# A nanobody against a Streptomyces response regulator

The binder covers a patch of a Streptomyces response regulator made up of acidic helix residues, a largely nonpolar strand surface with an arginine beside it, and loops rich in proline and glycine. Every structure and effect on binding here comes from computation, not experiment.

Target: MTAPLVPPAVPGGPLRVLICDDNTMLRTALGDVIEAQPDLVLAGSAADAAEAIRLATVERPHVVVLDVRFPGGGPYTAEQILRAVPGARVLAFSAYGDQGPRSEMAAVGVAGYLVKGITNAQLLAEVRALGAQAFRAT

Starting nanobody: DVQLQESGGGLVQAGGSLRLSCAASGSIFSFLAVGWWRQAPGKEREFVARISRRGRIILADSVKGRFTISIDSAENTLALQMNRLKPEDTAVYYCFAVTPPVYWGQGTQVTVSS

Predicted structure:
């Protein structure tokens, strides 16, 4: 009948996503893709490591989509974000399919790795999968 | 912390209009997004509308063309203008605001009679 006059239990809320890429066109396009999804919200976008770390600290994103060749160092940026926000999940996003960038990112604890050129649907699926894991381990 | 208070609900005949407001205790522009969900009796909550800090608006397909979401910066309120209301729009409407974490209002009842 009417328990619903009290606020509903928190439904989980939208996943907060931070985009880190120095390519302005790609950063804008990814931001638009994220913001079009009712279950996601853009926590911010960054063009370099200092900005990314600052935004992650303030906005505590569930998922950080991080360019492997990010200015200031992709692996460095991922490591610093995970130290500041241990519950966050980093998704490495690379133009390269070789072992070098993948190995470096894995070593600092990124949760996933995708090669640029995948569809928006594939990107969103991975963001949602990692977001579901964020802030679960205490 | 953040408090959200809805107002403007009520009873209206089908085809009519209502305007919901949501007042926030802090600056509404500090949130990543603000918006509305609704819940009809016996149903799961349904997304209605959202406006992001960047100004991106999303409306559910069921309300496009009939509902408009806006922010009144002078009054620090979120609004939902609901036109051409239908009986299926009957629900409790909840304001929400996204920060770490998400905040919800208490809800306001909208009832549309046929």
């Amino acid at each position: 009948m009417t328990a619903p006059l009290v606020p509903p239990a928190v439904p989980g809320g939208p996943l907060r996503v931070l985009i880190c890429d120095d390519n302005t066109m790609l950063r804008t396009a990814l931001g638009d893709v994220i913001e079009a999804q009712p279950d996601l919200v853009l926590a911010g976008s960054a063009a370099d490591a200092a900005e990314a770390i600052r935004l992650a600290t303030v906005e505590r994103p569930h998922v950080v989509v991080l360019d492997v060749r990010f200015p200031g160092g992709g692996p460095y940026t991922a490591e610093q974000i995970l130290r500041a926000v241990p519950g966050a999940r980093v998704l490495a996003f690379s133009a390269y399919g070789d072992q070098g960038p993948r190995s470096e990112m894995a070593a600092v604890g990124v949760a996933g790795y995708l090669v640029k050129g995948i569809t928006n649907a594939q990107l969103l699926a991975e963001v949602r999968a990692l977001g579901a894991q964020a802030f679960r381990a205490t | 912390d953040v408090q959200l208070q809805e107002s403007g609900g009520g009873l209206v005949q089908a085809g009519g209009s209502l305007r919901l407001s949501c007042a926030a205790s802090g600056s509404i522009f500090s949130f990543l997004a603000v918006g509305w969900w609704r819940q009809a009796p016996g149903k799961e909550r349904e997304f209605v509308a959202r406006i992001s800090r960047r100004g991106r608006i999303i409306l559910a397909d069921s309300v496009k063309g009939r509902f408009t979401i806006s922010i009144d910066s002078a009054e620090n309120t979120l609004a939902l203008q609901m036109n051409r209301l239908k009986p299926e729009d009957t629900a409790v409407y909840y304001c929400f605001a996204v920060t770490p974490p998400v905040y919800w209002g208490q809800g306001t009842q909208v009832t549309v009679s046929s």

Residues are numbered sequentially along each chain, not by an antibody scheme. Each candidate makes swaps in the current lead, initially the starting nanobody, and is compared with it.

1. In the binder's CDR3, F96 has no steady contact, T99 grazes target R16, and P100 rests on target R16, E59 and R60. Which direction does predicted binding move with F96Y/T99S/P100S? Result: Upward, and this becomes the current lead. Y96 packs on target P14, while the S99 backbone and S100 hydrogen-bond to R16. These polar contacts may suit the arginine, but no single swap can be credited.

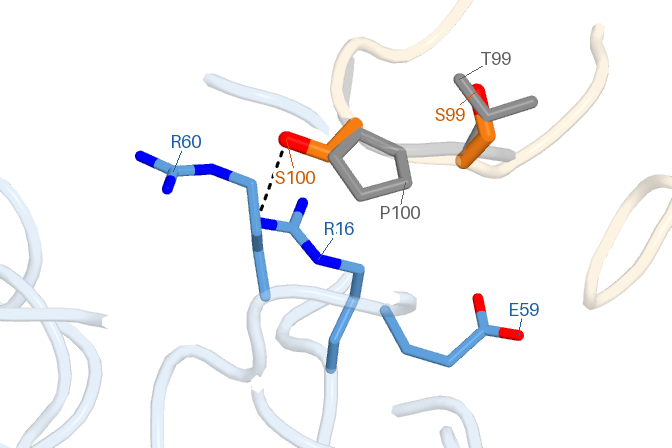
T99S and P100S beside target R16, E59 and R60, with old side chains gray, new ones orange and target residues blue. The close-ups each come from a single predicted structure, whose polar contacts are dashed; some don't hold up in repeat predictions, and the text doesn't count them.

2. Binder R56, in CDR2, lies against target E35. Could R56E give a tighter hold? Result: No, the modelled hold is looser. E56 still meets E35, but binder R50 loses hydrogen bonds to the target backbone at Q37 and P38. A negative charge is probably unwelcome beside this acidic helix.

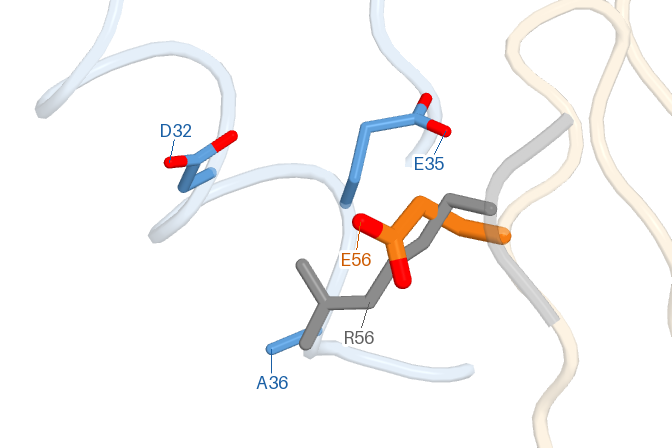
R56E with target D32, E35 and A36.

3. Binder I28, in CDR1, makes no lasting target contact. How does predicted affinity change with I28V? Result: It holds steady, and the lead stays. V28 makes no lasting contact either, so the missing carbon probably matters little.

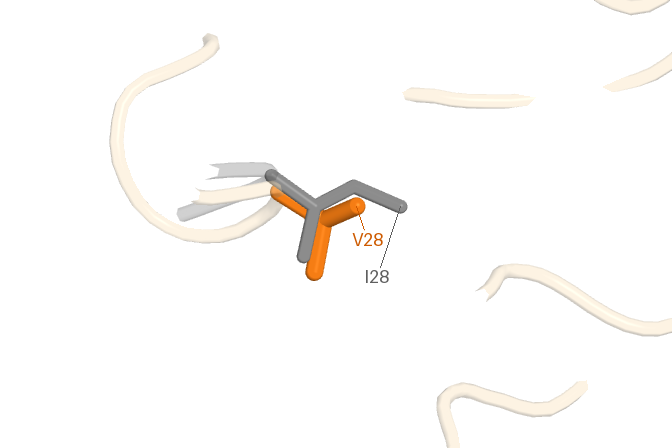
I28V, with no target residue close enough to draw.

4. Binder I58, in CDR2, packs on target A36. What's the likely effect of I58L? Result: A predicted gain in binding, and the swap is carried forward. L58 touches both A36 and P38. Leucine branches farther from the backbone, which may fit this nonpolar spot better.

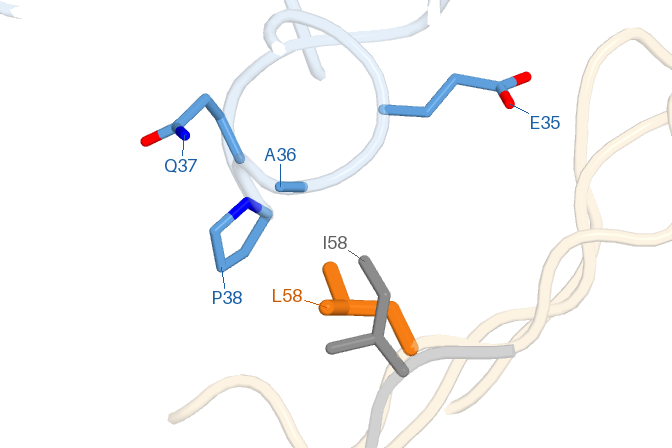
I58L with target E35, A36, Q37 and P38.

5. Binder L32, in CDR1, sits on target R16, V41, A43 and E59. In CDR2, R50 hydrogen-bonds to the target backbone at E35, Q37, P38 and L40, and L58 covers A36 and P38. Does L32Q/R50Q/L58S improve affinity? Result: No, predicted affinity drops sharply. The binder cannot be placed reliably, so its new contacts are unknown. Losing nonpolar packing and the arginine's bonds together may be responsible.

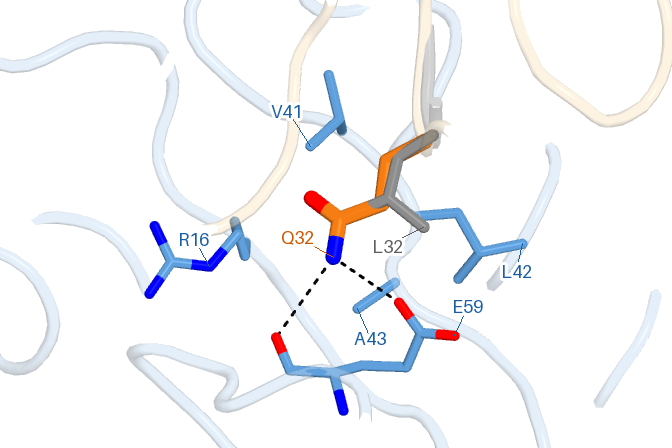
L32Q with target R16, V41, L42, A43 and E59.

6. Binder Y96 only brushes target P14 in the current lead. Which way does predicted binding move with Y96I? Result: It stays flat, and Y96 is kept. I96 brushes P14 too, suggesting that the aromatic ring is dispensable.

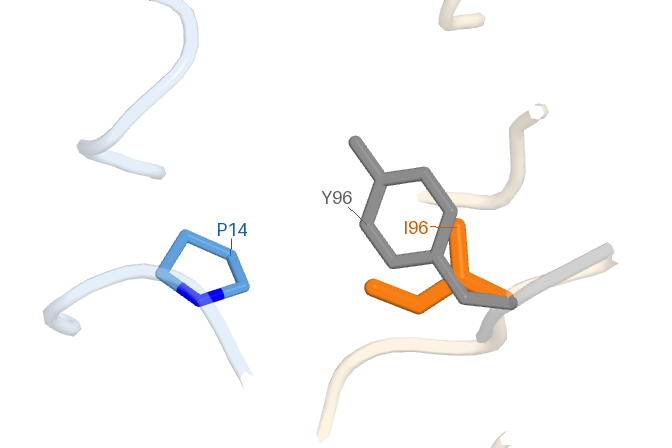
Y96I beside target P14.

7. Binder R53, in CDR2, forms a salt bridge with target E59. Could R53L tighten the hold? Result: No, the computed hold is looser. L53 finds no steady partner, and binder R56 loses a hydrogen bond to target D32. Removing the positive charge near E59 is a plausible cause.

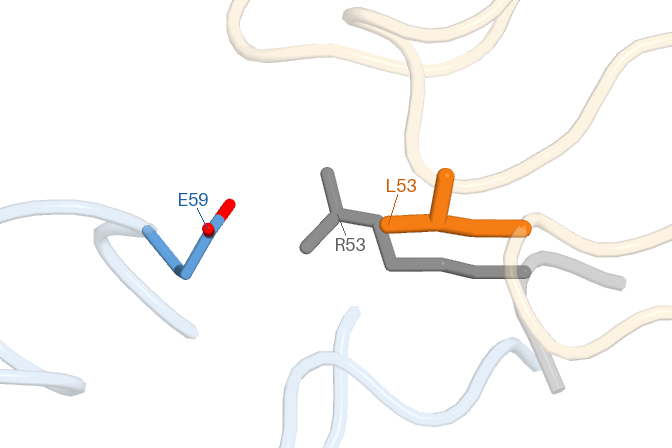
R53L beside target E59.

8. Binder V102, in CDR3, lies on target G13. Describe the change in predicted affinity with V102T. Result: It rises, making this the current lead. T102 keeps the G13 contact, while binder S100 gains a hydrogen bond to target R16 and packing on R60. Threonine adds a hydroxyl to a valine-like shape and may help indirectly, by settling the loop.

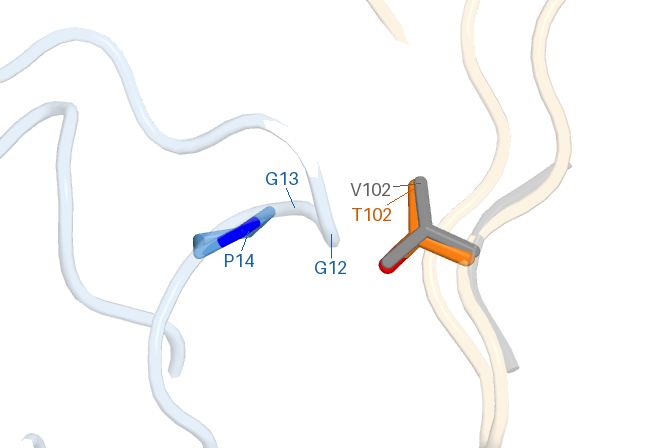
V102T with target G12, G13 and P14.

9. Binder R56 now makes a salt bridge and a hydrogen bond with target D32, the latter to its backbone, and packs on E35. What's the likely effect of R56H? Result: No real change is predicted, so R56 stays. H56 keeps only the E35 contact, suggesting that the D32 bonds add little overall.

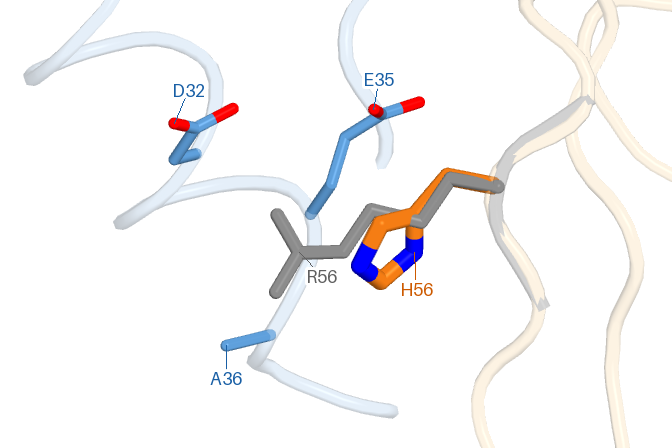
R56H with target D32, E35 and A36.

10. Binder R53 pairs with target E59. Does R53K improve affinity? Result: No, modelled affinity is steady, and the lead is unchanged. K53 scarcely reaches E59. Since leucine fared worse, a nearby positive charge may suffice without a firm salt bridge.

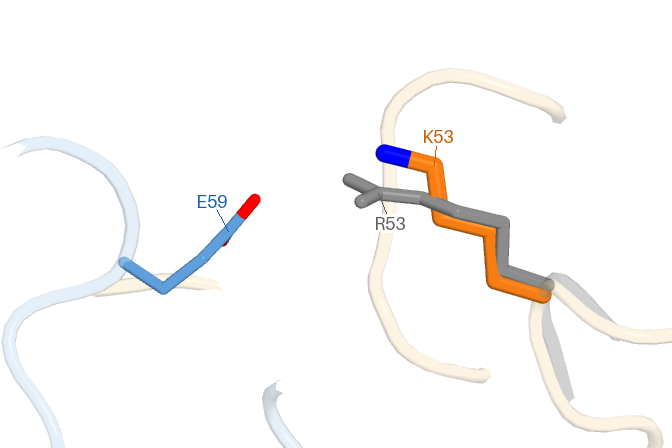
R53K beside target E59.

11. Binder R56 engages target D32 and E35, L58 covers A36 and P38, and P101 in CDR3 has no steady contact. Which direction does predicted binding move with R56K/L58N/P101R? Result: Steeply downward. K56 touches only E35, and N58 trades nonpolar packing for a hydrogen bond to the E35 backbone. R101 grazes target R16, whose bond to binder S100 shifts to that residue's backbone. Lost packing or neighboring positive charges could be to blame.

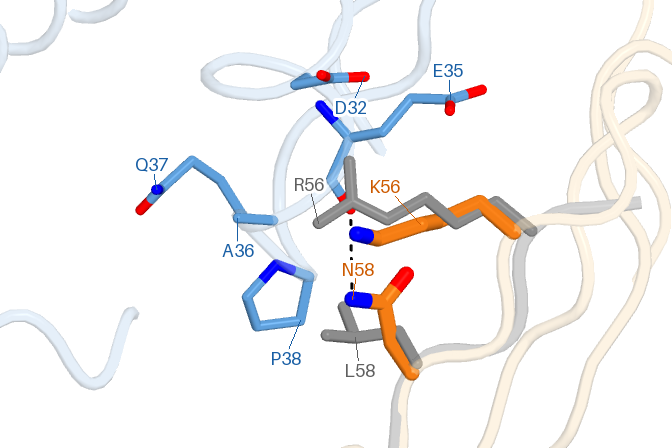
R56K and L58N with target D32, E35, A36 and P38.

12. Binder R56 bonds to target D32 and leans on E35. Could R56I give a tighter hold? Result: No, the predicted hold stays similar, and R56 remains. I56 makes only faint contact with E35, so this position appears not to need a positive charge.

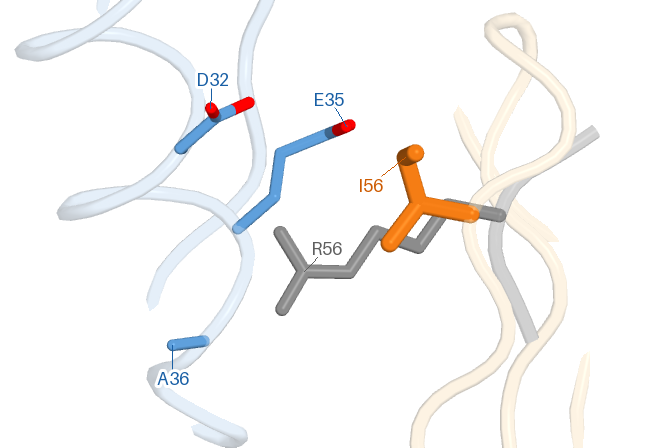
R56I with target D32, E35 and A36.

13. In the binder's CDR2, S52 hydrogen-bonds to target E35, R54 packs on L42, and L58 covers A36 and P38. What happens to predicted affinity with S52R/R54F/L58H? Result: It falls a long way. R52 forms a salt bridge with E35, but F54 has no steady contact and H58 keeps only A36. Binder L32 also loses target V41, and R50 loses its bond to P38. The larger side chains may disturb the fit, though their effects cannot be separated.

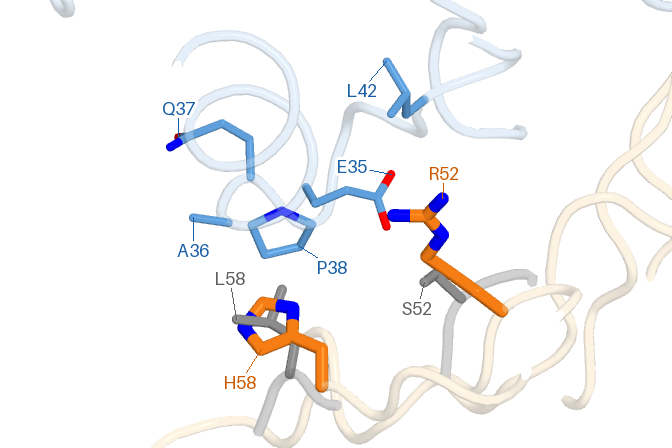
S52R and L58H with target E35, A36, P38 and L42.

14. Binder R54 rests on target L42, L58 on A36 and P38, and T102 on G13. What's the likely effect of R54G/L58F/T102E? Result: A large predicted loss in binding. F58 and E102 keep their predecessors' partners, while G54 loses L42. That loss, a more flexible CDR2, extra bulk or the new charge could contribute; the contacts do not settle which.

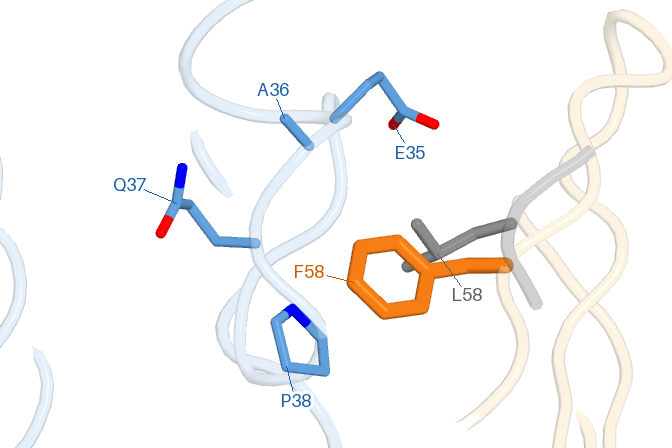
L58F with target E35, A36, Q37 and P38.

15. Binder R56 contacts target D32 and E35. Does R56K alone improve affinity? Result: No, computed affinity is steady, and the lead stands. K56 retains just the E35 contact. This points to L58N, P101R or the combination as the source of candidate 11's drop.

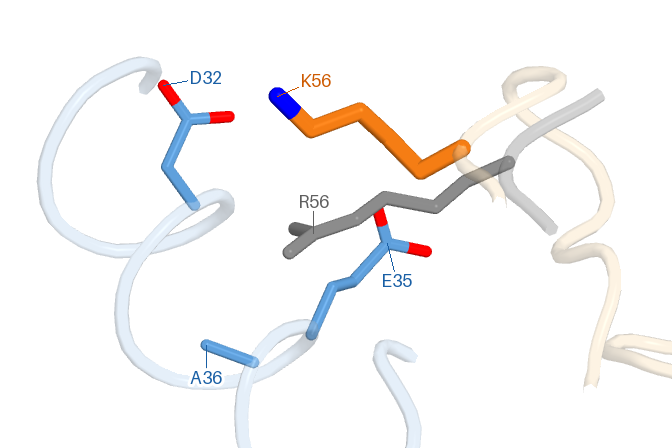
R56K with target D32, E35 and A36.

16. Binder Y96 packs on target P14. Which way does predicted binding move with Y96R? Result: It stays level, and the swap is not kept. R96 hydrogen-bonds to the target backbone at P11 and G13, and binder framework W37 gains A9, V10 and P11. However, binder F47 loses P38, R50 its bond to E35, and T102 its G13 contact. The gains and losses may cancel.

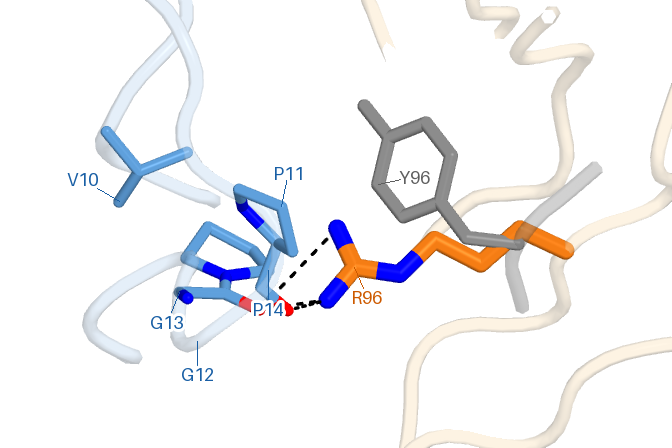
Y96R with the target loop from V10 to P14.

17. Binder L58 lies across target A36 and P38. Could L58R tighten the hold? Result: No, a looser hold is predicted. R58 packs on A36 and hydrogen-bonds to its backbone but loses P38. The new bond apparently does not make up for leucine's nonpolar fit.

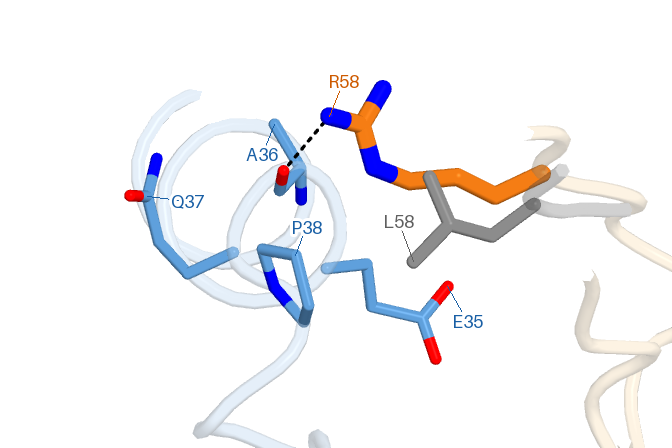
L58R with target E35, A36, Q37 and P38.

The best design overall is candidate 8, carrying I58L/F96Y/T99S/P100S/V102T. It is predicted to bind far better than the starting nanobody, with a confidently modelled interface.

Final nanobody: DVQLQESGGGLVQAGGSLRLSCAASGSIFSFLAVGWWRQAPGKEREFVARISRRGRILLADSVKGRFTISIDSAENTLALQMNRLKPEDTAVYYCYAVSSPTYWGQGTQVTVSS

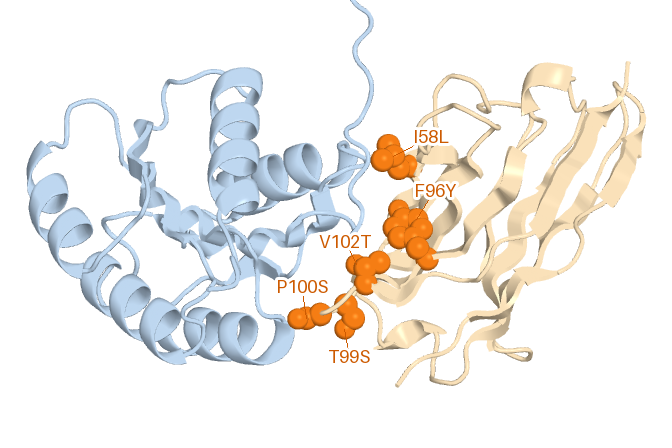
The final complex, with the target pale blue, the binder pale orange and side chains that differ from the start as orange spheres.

The predictions favor leucine at binder position 58, covering target A36 and P38, and arginine or lysine at 53, near target E59. In CDR3 they favor threonine at 102, against target G13, and serines at 99 and 100, facing target R16, although the serines were introduced only as a group with Y96.

Binder L32 on the target's strand surface, R50 along its backbone, S52 at E35 and R54 on L42 also carry the modelled interface. They were changed only in combinations, all of which fared much worse, so keeping them is the cautious choice. Binder positions 28, 56 and 96 tolerate some variation. The predictions argue against glutamate at 56, leucine at 53 and arginine at 58, and against assuming that a new hydrogen bond or salt bridge repays lost packing.